Fitting a minibinder to the surface of CutA

How can one small protein satisfy opposite charges, exposed rings and open backbone groups at once? This site on CutA, a bacterial divalent-cation tolerance protein, presents them all to a helical, 89-residue minibinder.

Target: MTRVPEPAAPTATEDHVVVVLCTAPSREVAAALAEGAVRARLAACVNLVEGVRSFYMWDGALCDELEVQLVLKTTRAHAPALSAHLAHAHPYDVPEVLVLDTDPVSSSAAYQRFVRDGVG

Starting binder: GRELDELYEALKKAPEDERYELAKEFLRKEGKKSHRSRESAGFVFVMLVNENPTAESYDRAERILRSDLGDPELAARFIRRIEEIREAQ

Predicted complex (target, then binder):
């Protein structure tokens, strides 16, 4: 008896916890981005780190700016939607949005469950 | 930046009817120093509308963005964001 192929399920890595880094030009903008991401269930938790001094080249000029770093926790499955949400909601046309993997073996199992339960 | 954070603190303390003039003055003084500053200064109007979404707020923010931002495509992007806020009401 041959089993009918089912649609491919998301891989185990789709529930994998990832960290997203994003910077904002002010405390108020960072808070708005954080609130929006959590309310949309695209991130389970967002840390805001103030006092970040960013150096970068833009339009041929060296920039030196105070910014706020967002550290967002989500899953690999939701990271594309979170990234799109941040880019849409952000004042910058090209904001920093970077996705970093985590180690599922060494990371807190309970916290990983919290993240998975907080999104979708 | 420091100037933008100071603007947001001032906006919290200002009477509602003065907030758009404060944001417009910031745009004229600070917002055109770089593309990033223009983006940040223009976005203040999206934030003000989101805080108090009324017919008057949509019209005022859109007029200022069209007349003062100095970048029509950027203004259109922020105006689309304001239209989304309006539609969500």
């Amino acid at each position: 008896m041959t089993r009918v192929p089912e649609p491919a399920a998301p891989t185990a890595t789709e529930d994998h916890v990832v960290v997203v880094l994003c910077t904002a030009p002010s405390r108020e903008v960072a808070a708005a981005l954080a609130e929006g991401a959590v309310r949309a269930r695209l991130a389970a938790c967002v840390n805001l780190v103030e006092g970040v001094r960013s150096f970068y080249m833009w339009d041929g000029a060296l920039c030196d700016e105070l910014e706020v770093q967002l550290v967002l926790k989500t899953t690999r499955a939701h990271a594309p939607a979170l990234s799109a949400h941040l880019a849409h909601a952000h004042p910058y046309d090209v904001p920093e949005v970077l996705v970093l993997d985590t180690d599922p073996v060494s990371s807190s199992a309970a916290y990983q469950r919290f993240v998975r339960d907080g999104v979708g | 930046g420091r100037e933008l954070d100071e603007l947001y603190e001032a906006l919290k303390k200002a009477p509602e009817d003065e907030r758009y003039e404060l944001a417009k003055e910031f745009l004229r003084k600070e917002g055109k120093k770089s593309h990033r500053s223009r983006e940040s200064a223009g976005f203040v109007f999206v934030m003000l509308v989101n805080e108090n979404p009324t017919a008057e707020s949509y019209d005022r923010a859109e007029r200022i963005l069209r007349s003062d931002l100095g970048d029509p495509e950027l203004a259109a992007r922020f105006i689309r964001r304001i239209e989304e806020i309006r539609e969500a009401q």

Every structure and binding effect described here is a computational prediction, not a measurement. Each variant is made from and compared with the parent sequence, the best design so far. Residues are the binder's unless assigned to the target.

Is predicted binding preserved, improved or reduced following S40A/F43I?

Result: Greatly reduced. In helix 3 of the parent, S40 rests on target P25, and F43 on target V29, A89 and P91. The variant cannot be placed reliably. Losing the ring may underfill that nonpolar patch, but neither change is tested alone.

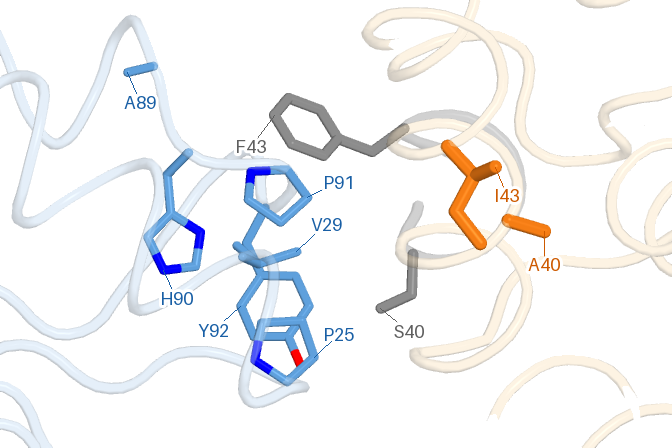
S40A/F43I laid onto the parent's pose near target P25, V29 and P91, with old side chains gray, new ones orange and target residues blue. Dashes in these pictures mark polar contacts in a single prediction; the text counts only contacts that most of the models share.

Is Y8Q/F43Y likely to make the binder stickier?

Result: Yes, it is predicted to be stickier, and it becomes the parent sequence. In helix 1, Q8 gives up packing on target V29 but hydrogen-bonds to target S26. Y43 keeps a ring against target V29 and P91 while bonding to the backbone of target A89. Either new bond could contribute.

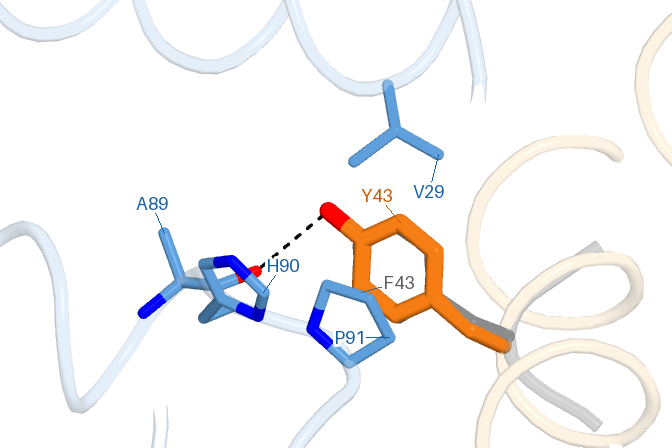
F43Y among target V29, A89, H90 and P91.

Is the L4Y/R36D variant a stronger binder in the model?

Result: No, it is predicted to be much weaker, with no dependable pose. The parent's L4 lies against target P25 and S26, while R36 meets target Y92 and the backbone of target V94. Short, negative aspartate probably cannot replace arginine's reach or hydrogen-bond donors, and tyrosine may crowd position 4.

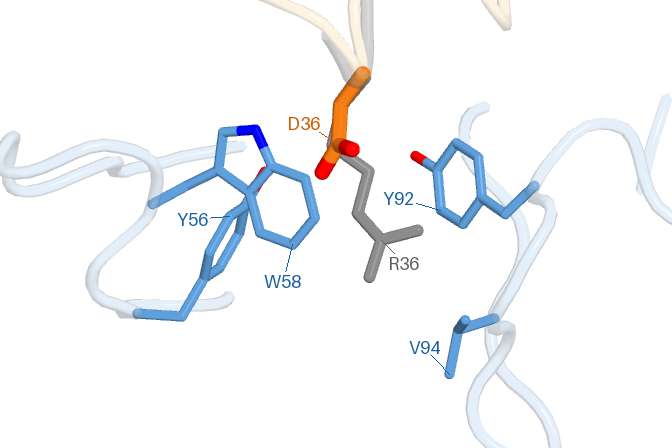
R36D laid onto the parent's pose beside target Y56, W58, Y92 and V94.

What happens to predicted binding following F78L/E84Q?

Result: It falls sharply. In helix 5, position 78 loses its glancing contact with target P91, and position 84 its hydrogen bond to target H88. R81 also stops packing on that histidine. A carboxylate may suit the histidine better than an amide, though F78L could also shift the helix.

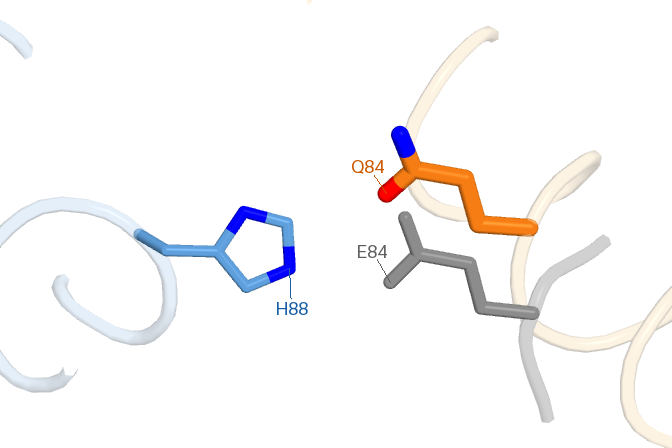
E84Q beside target H88.

Is D5T/R81H likely to give a stickier binder?

Result: No, it is predicted to be less sticky. T5 only grazes the target, losing aspartate's salt bridge and backbone hydrogen bond with target R27. H81 holds target H88 but releases target A89. Poorer anchoring of helix 1 is a plausible cause.

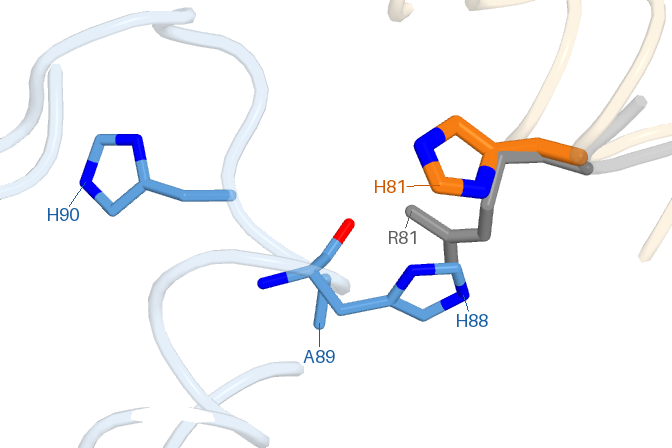
R81H near target H88, A89 and H90.

Is the D5N/E39Q variant expected to bind more strongly?

Result: Yes, it is predicted to be stronger, and both changes carry forward. N5 retains the backbone bond to target R27 without the salt bridge. Q39 stays on target Y92 and bonds to the side chain of target D93 instead of its backbone, and H35 gains a bond to the same aspartate. Removing a negative charge there plausibly eases repulsion.

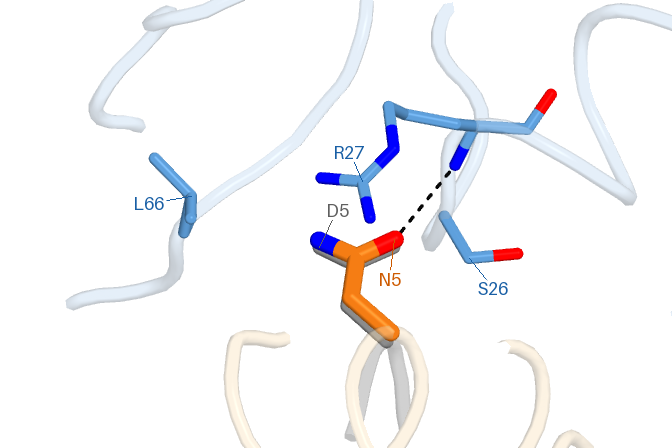
D5N with target S26, R27 and L66.

Does modelled binding hold, rise or fall with L4F/Q39L?

Result: It falls steeply. F4 extends its packing to target V29, which M47 no longer touches. L39 still covers target Y92, but its hydrocarbon side chain cannot bond to target D93. The extra nonpolar surface appears a poor exchange for that bond.

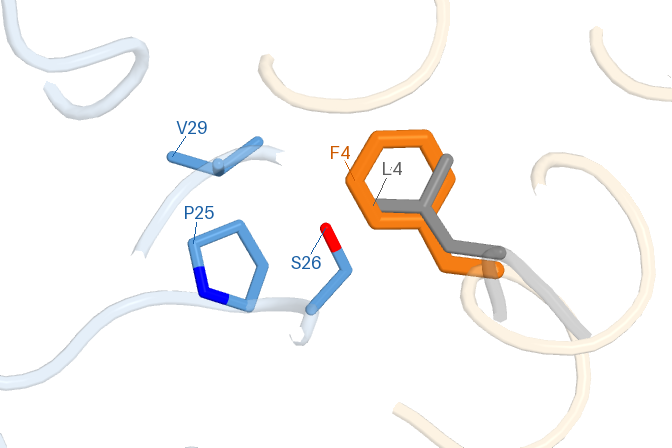
L4F against target P25, S26 and V29.

Should H35R/R81K make the binder stickier?

Result: No, predicted binding is about unchanged, so the parent stays. R35 forms a salt bridge with target D93 but leaves target W58. K81 keeps only the backbone bond to target H88. Gains and losses may cancel, or each may be small.

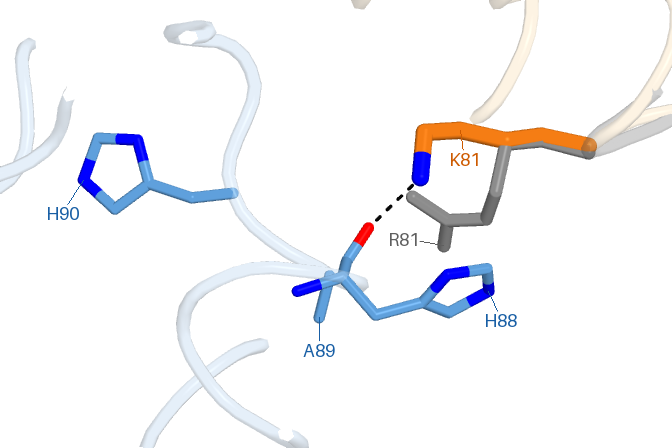
R81K beside target H88, A89 and H90.

Is K12Q/R81H computed to be a stronger binder?

Result: No, it binds about as well in the model and is not kept. Q12 replaces a salt bridge to target E28 with a hydrogen bond, and H81 again contacts target H88 alone. Neither positive charge seems essential.

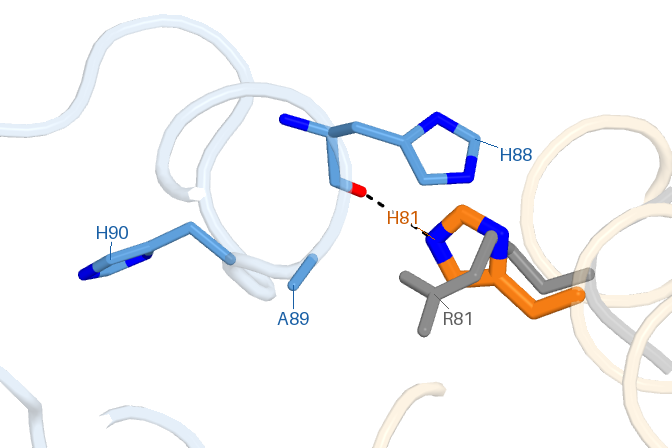
R81H alongside target H88, A89 and H90.

Is predicted binding preserved, improved or reduced by G1I/N5S/R36F?

Result: Greatly reduced. Positions 1 and 5 lose steady contact, including bonds to the target backbone at P25, L66 and R27. F36 packs among target Y56, W58 and Y92 but forfeits the backbone bond to target V94. Ring packing apparently cannot offset these combined losses.

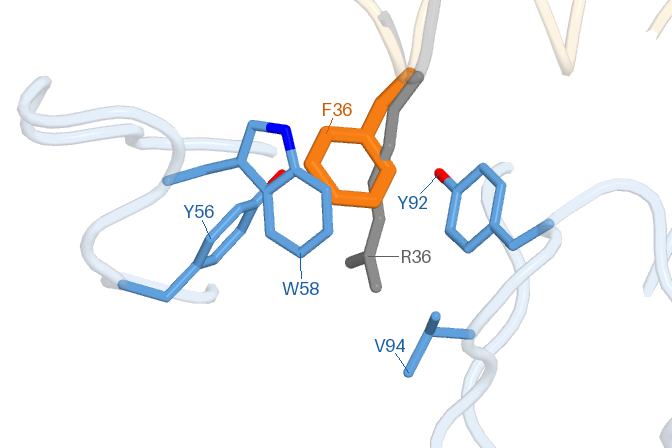
R36F among target Y56, W58, Y92 and V94.

Is K12D/Y43W likely to increase stickiness?

Result: No, the prediction is far less sticky. D12 puts a negative charge beside target E28, where lysine offers a salt bridge, and binder E51 also ends up nearby. W43 keeps the backbone bond to target A89 and reaches target A32, while M47 loses target V29. Repulsion is a likely cost, perhaps compounded by tryptophan's bulk.

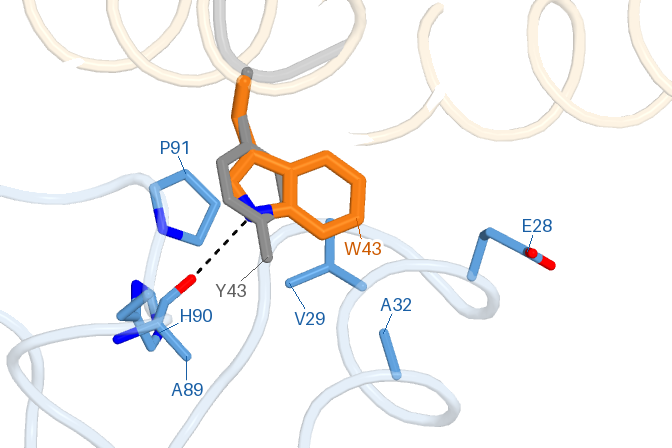
Y43W near target V29, A32, A89 and P91.

Does G1L/N5E/R81I give a stronger predicted binder?

Result: No, it is modelled as weaker. L1 keeps its backbone bonds and adds packing on target P25 and E65, and E5 gains a salt bridge to target R27. Beta-branched I81 only brushes target H88, although R77 gains backbone bonds nearby. With so much gained, the contacts do not clearly explain the decline.

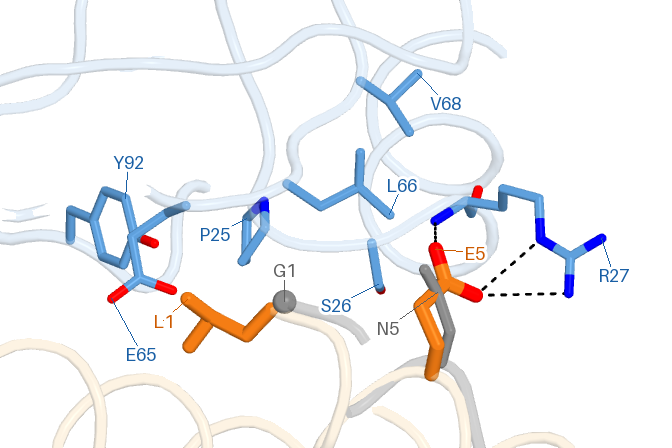
G1L and N5E near target P25, R27, E65 and L66.

How does predicted binding respond to G1S/F78M/R81L?

Result: It improves, and this variant becomes the parent sequence. S1 preserves the backbone bonds to target P25 and L66, and M78, like phenylalanine, just skims target P91. L81 packs on target H88 without arginine's hydrogen bonds, while R77 picks up that histidine's backbone. This division of labour may help, but no single change can be credited.

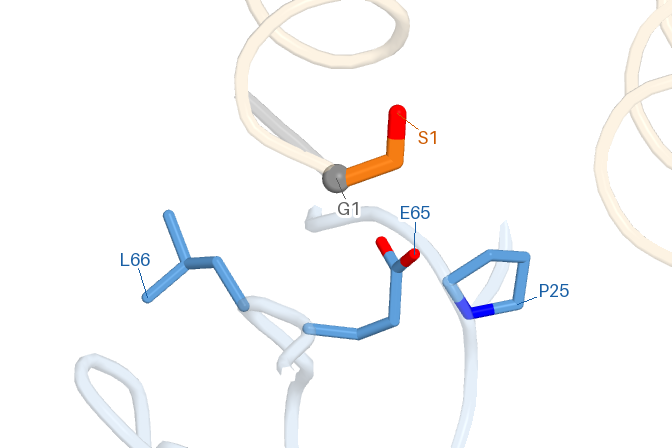
G1S beside target P25, E65 and L66.

Is R36W/R77I likely to make the binder stickier?

Result: No, it is predicted to be much less sticky, and no trustworthy pose emerges. In the parent, R36 bonds to the target backbone at V94, and R77 to the target backbone at H88, H90 and P91. The hydrophobic replacements probably cannot reproduce this network.

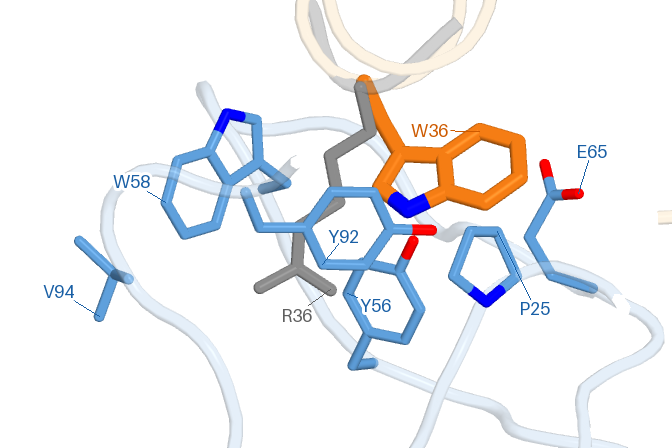
R36W laid onto the parent's pose near target Y56, W58, Y92 and V94.

Is the N5D/Q8V variant expected to be a stronger binder?

Result: No, it is computed to be far weaker. D5 makes the same contacts as asparagine, whereas V8 stays on target E28 but loses the hydrogen bond to target S26. K12 and Y43 also lose some packing. Earlier parents accommodate D5, so valine is the likelier cause.

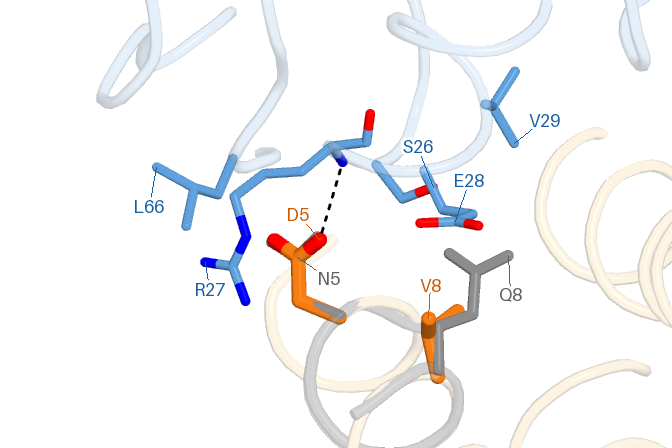
N5D/Q8V with target S26, R27, E28 and V29.

Is modelled binding preserved, improved or reduced following L4M/R36L?

Result: Sharply reduced. M4 keeps target S26 but loses target P25. L36 still lies on target Y56 and Y92 but lacks the bond to target V94, and Q39 shifts to the backbone of target D93. Packing alone seems insufficient at position 36, though L4M may share the cost.

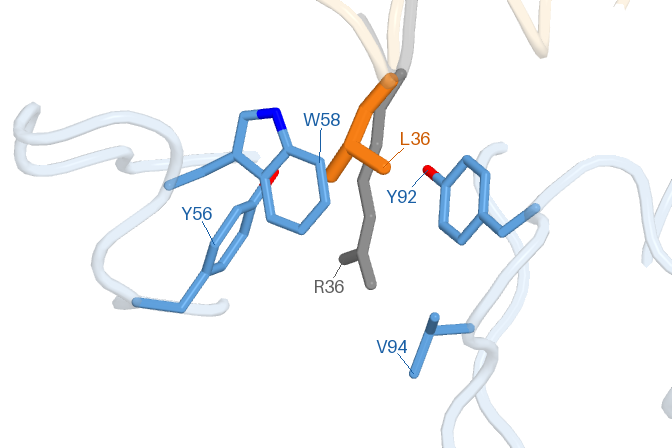
R36L among target Y56, W58, Y92 and V94.

The best design carries G1S/D5N/Y8Q/E39Q/F43Y/F78M/R81L. It is predicted to bind far better than the starting sequence, with a confidently modelled interface.

Final binder: SRELNELQEALKKAPEDERYELAKEFLRKEGKKSHRSRQSAGYVFVMLVNENPTAESYDRAERILRSDLGDPELAARMIRLIEEIREAQ

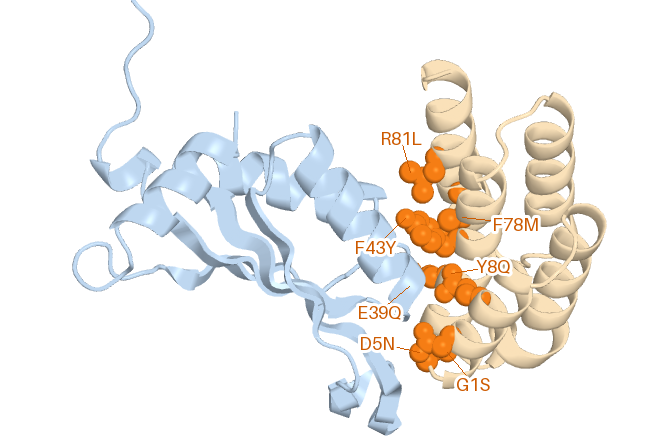
The final complex, with the target pale blue, the binder pale orange and side chains that differ from the start as orange spheres.

Against this target, the predictions favor side chains that both pack and hydrogen-bond. At the binder's N-terminus and along helix 1, that means a small residue at 1, leucine at 4 on target P25, and amides at 5 and 8 for the target's R27 backbone and S26. Lysine or a neutral amide at 12 suits target E28.

In helix 3, they favor H35 and Q39 beside target D93, R36 reaching past the target's tyrosines to its backbone, and Y43 with M47 over target V29. In helix 5, R77 bonds to the target backbone, while L81 and E84 meet target H88.

Because changes come in groups, the warnings are inferences. The predictions argue against replacing R36 or R77, putting an acid at 12, removing the ring at 43, substituting L4 or E84, and trading the amides at 8 and 39 for hydrocarbon side chains.